# Mutating a nanobody against a MarR family repressor

A glutamate juts from a helix on the target, and the nanobody's CDR2 loop gathers around it with hydrogen bonds. Nearby, leucines offer a nonpolar surface. The target is the MarR family 2-MHQ and catechol resistance regulon transcriptional repressor from Abyssicoccus albus, and the binder is a 117-residue nanobody. All structures and binding effects here are computed, and none are measured.

The target sequence: MSEEKSLKSWVILSRAFHAVEKKTAEDIRQYGVSPTEFGVLELLYHKGKQPIQKIAQSILLTSGSMTYVIQKLEKEGYIRKSVCENDKRVTYIKLSTKGLLLIGEAFPKHAKAVNKIFENLTETEQVELQNLLKKVGKS

The starting nanobody: EVQLVESGGGLVQTGGSLRLSCTASGSTTAFLVFGWYRQVPGTQYELVAGISRRGRTAYEDSVKGRFTISRDNAKNTLYLQMNSLKPEDTGMYYCAGGYPDPGKDSWGQGTQVTVSS

A model of the two together, with the target as the first chain:
């Protein structure tokens, strides 16, 4: 009986995630970047210059995937690397002028697109959803 | 594909001014980022001044307060007003714009800016 409810919860969560993921990815692709690349740009936009290791932790990517994403963003001219003078093994990533223009225009529109995805929830329901998902994610 | 042609480069003394123009063969309003690039020694190009689709502007720190980018959509022309020029500003300047599709960038031929001390 409780197993049946847990299985149903898993199916519903999975379908909801895929529906949201599809809509957010569609919105992001109009800017010529992948969802992961957008996540890096968004992080740098809000947090400023960051060590590569901290970016990987924040967006939950493997080191191999992070290297590829950073190389692609650098090739497209959206980010720049710099080396810490005090420790040359530490590499920082920051937005280039091109990256700042792209994400600065894109993020406000993306935030509105995300808000529309959740428009059928009240503010109270959205907060409760966040709390429930946090409980599940801690296990 | 939109063609871009730069003009307005030249030789100028330190402290002088130049105005670069970039004329497009068609509409540039679909560019995500439209702006002026400078070639950094080696092979890398750096966007020194850019304008977004919605008209937001941004500048490299080294040129803030001295350079002003503007766009005339009716004339399909992008401008760069360069004031208080320094020898460090010497270089080849390219106008360029990019579409959402990768590899769909349009680049001009470049115009030389030389700032003498």

Residues are numbered sequentially along each chain, without an antibody scheme. The glutamate is the target's Glu105, which hydrogen-bonds to the binder's Ser52 and the backbone of Arg53 and Arg54. The binder's Val33 and Ala58 rest on target Leu101, and its Leu32 lies against target Tyr31 and Leu102. From the framework, Leu47 covers target Thr97 and Lys98, while Glu60 reaches target Thr97 and Arg80. In CDR3, Pro100 meets target Gln30.

Each design is built on and compared with the best so far, the incumbent.

## R56L/G103R

If R56L/G103R is applied to the binder, binding is predicted to go up. In CDR2, Arg56 only skims target Leu101, Gly104 and Glu105, whereas Leu56 settles against Leu101 and Gly104. Leucine plausibly suits this spot, where a nonpolar side chain adjoins a glycine that leaves the helix surface open. Position 103 in CDR3 has no lasting contact before or after, though the mutations are not tested separately. Both carry forward in the new incumbent.

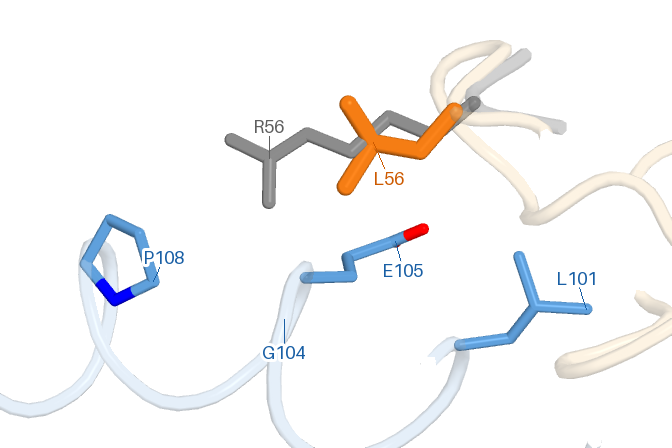
R56L beside target Leu101, Gly104 and Glu105, with the old side chain in gray, the new one in orange and target residues in blue. Only one of the repeated predictions is pictured each time, with dashes for its possible hydrogen bonds; some don't hold up in repeat predictions, and the text doesn't count them.

## G50S/S52D

On this prediction, G50S/S52D would make binding much weaker. In the incumbent's CDR2, Gly50 grazes target Leu101 and Ser52 hydrogen-bonds to target Glu105. The variant has no reliable placement on the target, so any explanation is inference: aspartate would put a negative charge beside the glutamate, and serine may not fit where glycine sits.

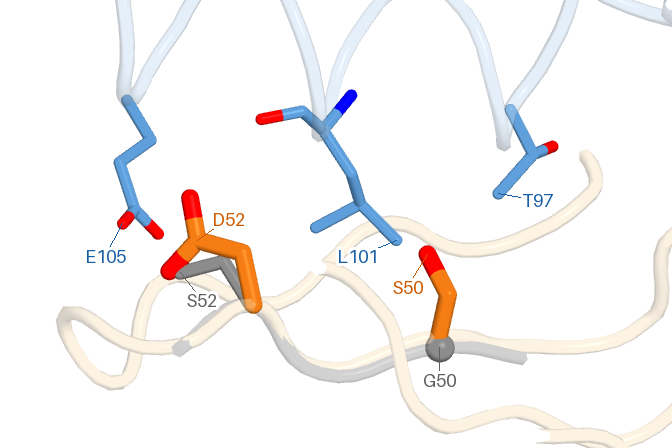
G50S/S52D laid onto the incumbent's pose, near target Thr97, Leu101 and Glu105.

## S52R/R54Q

The modelled grip of the S52R/R54Q variant loosens sharply. Both original CDR2 residues lie against target Glu105 and hydrogen-bond to it, and no convincing complex emerges once they are replaced. Arginine looks like a natural partner for glutamate, but it may be too long for the space Ser52 occupies. The glutamine's share in the loss is unknown.

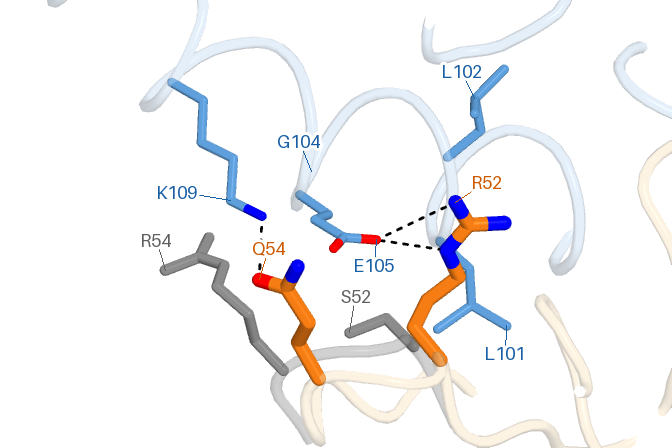
S52R/R54Q with target Leu101, Glu105 and Lys109.

## R54S/P100K

The R54S/P100K change is computed to be roughly neutral for binding. Ser54 keeps the backbone hydrogen bond to target Glu105 and trades arginine's packing for a side-chain hydrogen bond. The binder's Arg53 also no longer sits near the like-charged target Lys109. In CDR3, however, proline's close fit on target Gln30 gives way to a lysine that just brushes Arg29, Gln30 and Gly32. Gains and losses may cancel, and the incumbent stays.

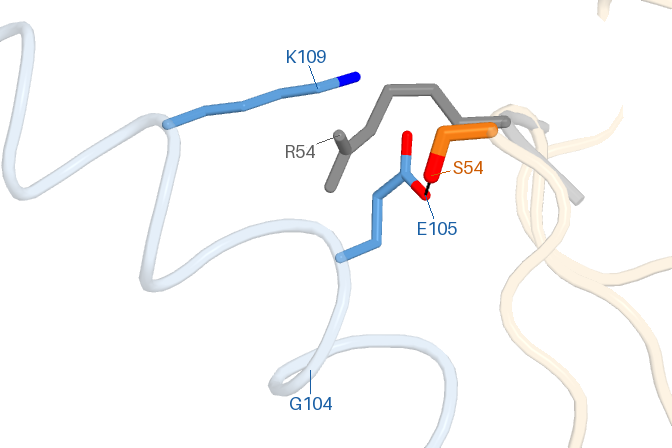
R54S with target Gly104, Glu105 and Lys109.

## V33I/P100K

Per the model, V33I/P100K probably leaves recognition of the target intact. In CDR1, Ile33 rests on target Lys98 and Leu101 as valine does, suggesting room for an extra carbon. Lys100 again makes only glancing contact around target Gln30. The binder's Glu60 loses its salt bridge to target Arg80, and Arg54 replaces Arg53 as the positive charge near target Lys109. Neither mutation is kept.

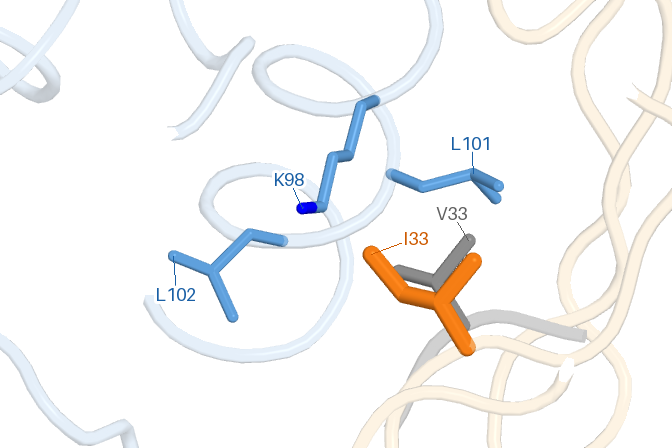
V33I with target Lys98, Leu101 and Leu102.

## R53S/R54S

If R53S/R54S is applied, binding is expected to stay about flat. Both CDR2 serines offer side-chain hydrogen bonds to target Glu105, while the backbone bond survives only at position 54. The like-charge pairing of Arg53 with target Lys109 disappears, and the binder's Leu32 and Val33 gain packing on target Glu105 and Leu102, respectively. These tidier contacts do not explain the lack of gain, and the incumbent stands.

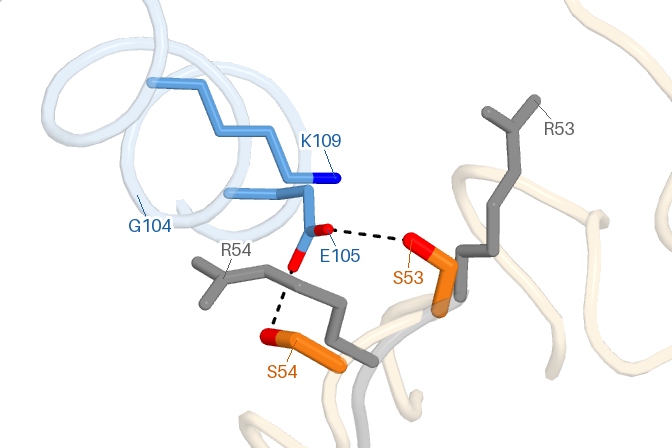
R53S/R54S with target Gly104, Glu105 and Lys109.

## V33W/P100K

On this prediction, V33W/P100K would make binding weaker. Despite its size, Trp33 hardly engages target Lys98 and Leu101, where valine sits snugly. Lys100 exchanges proline's packing for a hydrogen bond to the backbone of target Arg29. Elsewhere, the binder's Leu32 leaves target Tyr31 and its Glu46 loses a salt bridge to target Arg80, although Glu60 gains contact with target Thr97. Since P100K also appears in neutral designs, tryptophan's bulk is the likelier problem, though it is not tested alone.

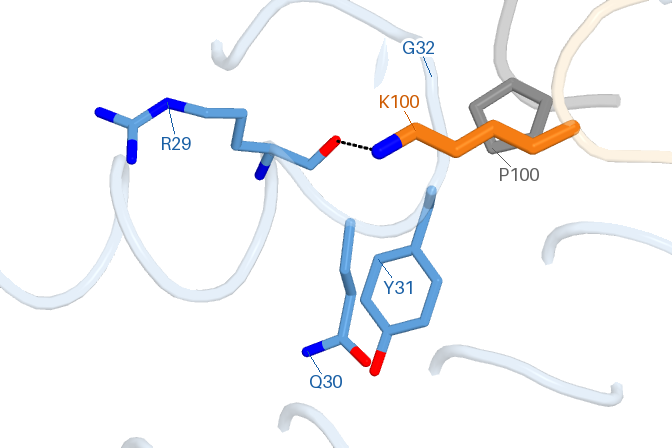
P100K with target Arg29, Gln30, Tyr31 and Gly32.

## G50P/T57P

The predicted grip of the G50P/T57P variant loosens drastically. Gly50 and Thr57, both in CDR2, have only fleeting contact with target Leu101, yet the variant finds no dependable binding position. Proline restricts the backbone and removes its amide hydrogen, so either mutation could distort the strands supporting the loop.

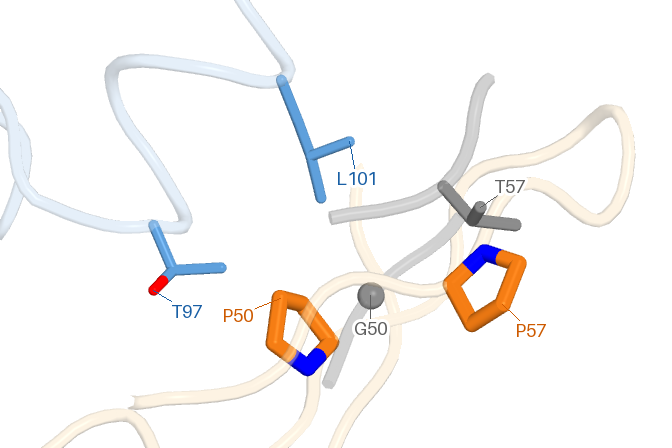
G50P/T57P with target Thr97 and Leu101.

## G50R/R54M

The G50R/R54M change is predicted to hurt binding badly, and the resulting complex is too uncertain to read. Methionine could in principle keep the backbone hydrogen bond from position 54 to target Glu105, although it gives up arginine's charge. Arg50 would bring a long, charged side chain close to target Leu101, so crowding is a reasonable suspicion.

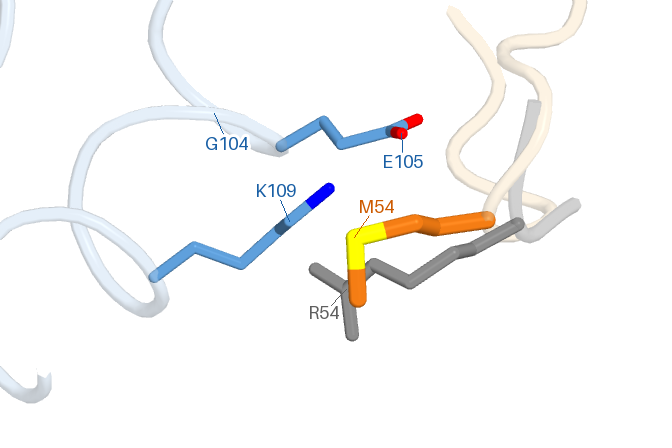
R54M laid onto the incumbent's pose, near target Gly104, Glu105 and Lys109.

## G50Q/L56I

Per the model, G50Q/L56I probably impairs recognition severely. Again there is no trustworthy pose. Isoleucine branches closer to the backbone than leucine and might spoil the fit of position 56 on target Leu101 and Gly104. Still, designs with serine, proline, arginine or glutamine at binder position 50 all fare very poorly. Each carries another mutation, but together they suggest a need for glycine.

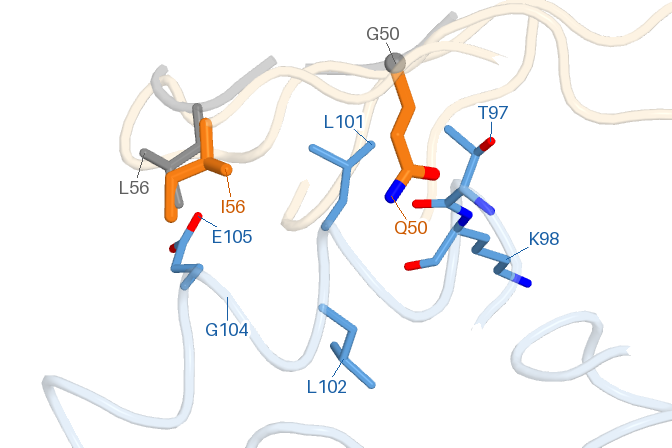
G50Q/L56I laid onto the incumbent's pose, near target Thr97, Leu101 and Gly104.

## I51V/R54S

If I51V/R54S is applied, computed binding goes up. Ser54 again keeps the backbone hydrogen bond to target Glu105 and adds a bond from its hydroxyl, while the binder's Arg53 is no longer close to target Lys109. Position 51 in CDR2 only grazes target Leu101, as either isoleucine or valine.

Ser54 makes the same bonds in the earlier neutral designs, so contacts alone do not explain the gain. The smaller valine may subtly adjust how the loop sits. Both mutations join R56L/G103R in the new incumbent.

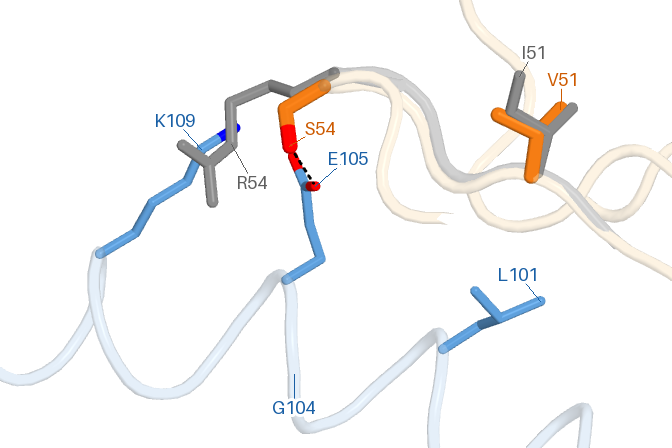
I51V/R54S with target Leu101, Glu105 and Lys109.

## V33F/P100T

On this prediction, V33F/P100T would make binding weaker. Phe33 still lies against target Lys98 and Leu101, and Thr100 leans on target Tyr31 where proline meets Gln30. The binder's Ala58 gains contact with target Leu100, and its Asp61 forms a salt bridge with target Lys94. However, its Leu32 comes off target Leu102 and its Pro102 off target Glu76. An aromatic ring at position 33 may shift the binder, though losing the rigid proline could matter too.

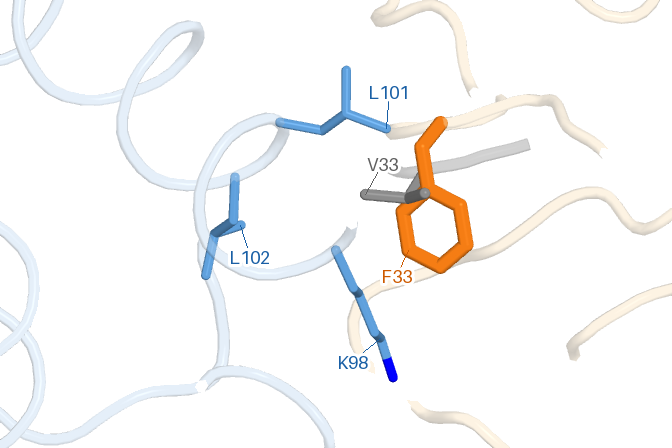
V33F with target Lys98, Leu101 and Leu102.

## F34M/A58V

The modelled grip of the F34M/A58V variant loosens greatly. In CDR2, Val58 extends alanine's contact with target Leu101 to Thr97 and Leu100. Meanwhile, the binder's Val33 loses target Lys98, Glu60 loses its backbone hydrogen bond to target Thr97, and Pro102 leaves target Glu76. Valine may be acting as a wedge. In CDR1, Phe34 has no persistent target contact and Met34 merely brushes Leu101, so any cost there may arise inside the nanobody.

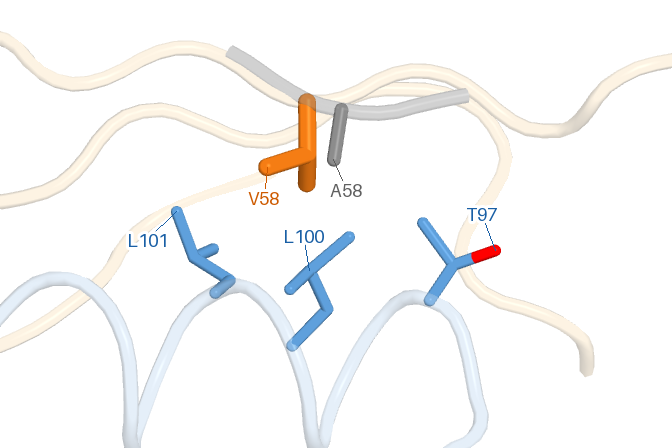
A58V with target Thr97, Leu100 and Leu101.

## A58V/D105Y

The A58V/D105Y change is expected to hurt binding. Val58 again spreads onto target Thr97 and Leu100, and again Val33 loses target Lys98 and Glu60 its backbone bond to target Thr97, which supports the wedge idea. In CDR3, Tyr105 lightly touches target Lys98 where Asp105 has no stable contact, and Pro100 shifts from target Gln30 to Tyr31. The loss is smaller than with F34M/A58V, so the partner mutation seems to matter too.

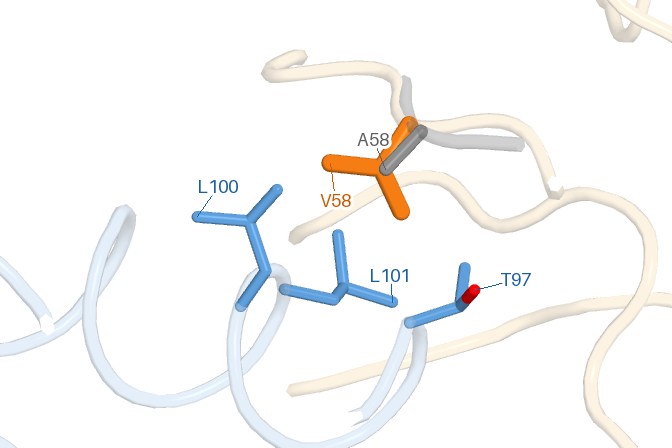
A58V beside target Thr97, Leu100 and Leu101.

## A58Y/P100K

Per the model, A58Y/P100K probably impairs recognition profoundly. The incumbent's Ala58 and Pro100 rest on target Leu101 and Gln30, respectively, but the variant cannot be placed with confidence. If valine already crowds position 58, tyrosine would crowd it far more. That seems a likelier cause than P100K, which some earlier designs tolerate.

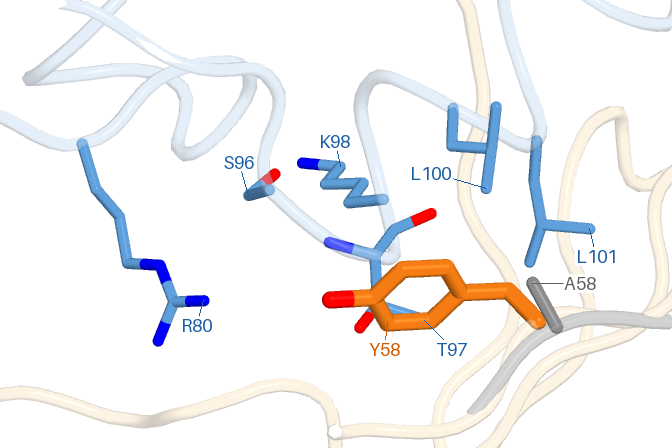
A58Y laid onto the incumbent's pose, near target Thr97, Leu100 and Leu101.

## S54G/Y59S

If S54G/Y59S is applied, predicted binding stays about level. Gly54 loses serine's side-chain hydrogen bond to target Glu105 but keeps the backbone bond, which may be the more important one. Position 59 in CDR2 only skims target Thr97 as either tyrosine or serine, so the ring appears to add little. The incumbent remains.

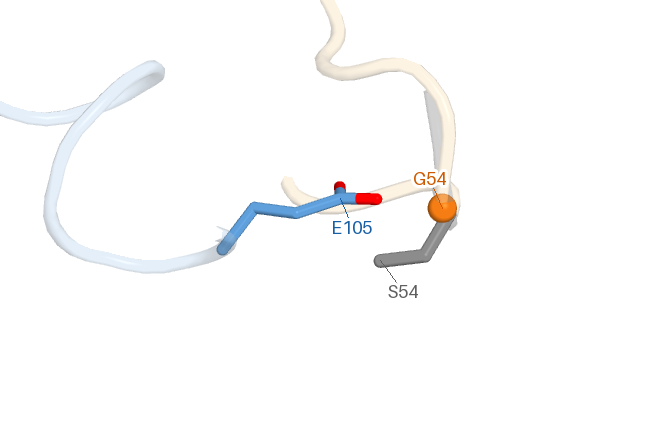
S54G with target Glu105.

## I51V/R54S/R56L/G103R

The best design overall carries I51V/R54S/R56L/G103R. It is predicted to bind better than the starting nanobody, and its interface is modelled with confidence.

Its sequence: EVQLVESGGGLVQTGGSLRLSCTASGSTTAFLVFGWYRQVPGTQYELVAGVSRSGLTAYEDSVKGRFTISRDNAKNTLYLQMNSLKPEDTGMYYCAGGYPDPRKDSWGQGTQVTVSS

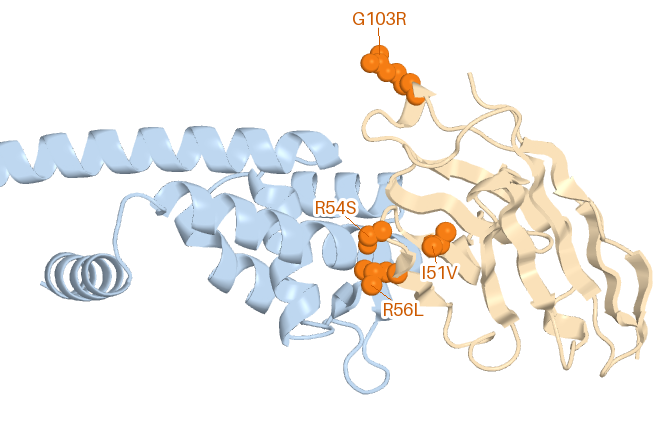
The whole final complex, with the target in pale blue, the binder in pale orange and the side chains that differ from the start as orange spheres.

## What this target wants from a binder

The predictions favor a close fit along the target helix from Thr97 to Glu105. Around Glu105, that means small hydrogen-bond donors: the binder's Ser52 and the backbone at position 54, where serine adds a bond but glycine appears tolerable. Over the nonpolar stretch, they favor modest aliphatic side chains, with valine or isoleucine at binder position 33 against target Lys98 and Leu101, leucine at 56 over target Gly104, and alanine at 58 against target Leu101.

Around this core, the best design keeps Leu32 on target Tyr31 and Leu102, Leu47 on target Thr97 and Lys98, and Glu60 hydrogen-bonded to target Thr97. Its Pro100 and Pro102 rest on target Gln30 and Glu76, respectively.

The predictions disfavor designs that replace the binder's Gly50, put a charge at 52, place proline at 57, add an aromatic ring at 33 or enlarge Ala58. Because the mutations come in pairs, each of these preferences is an inference. The recurring hint is that a larger side chain can gain contacts locally while costing the binder its fit elsewhere.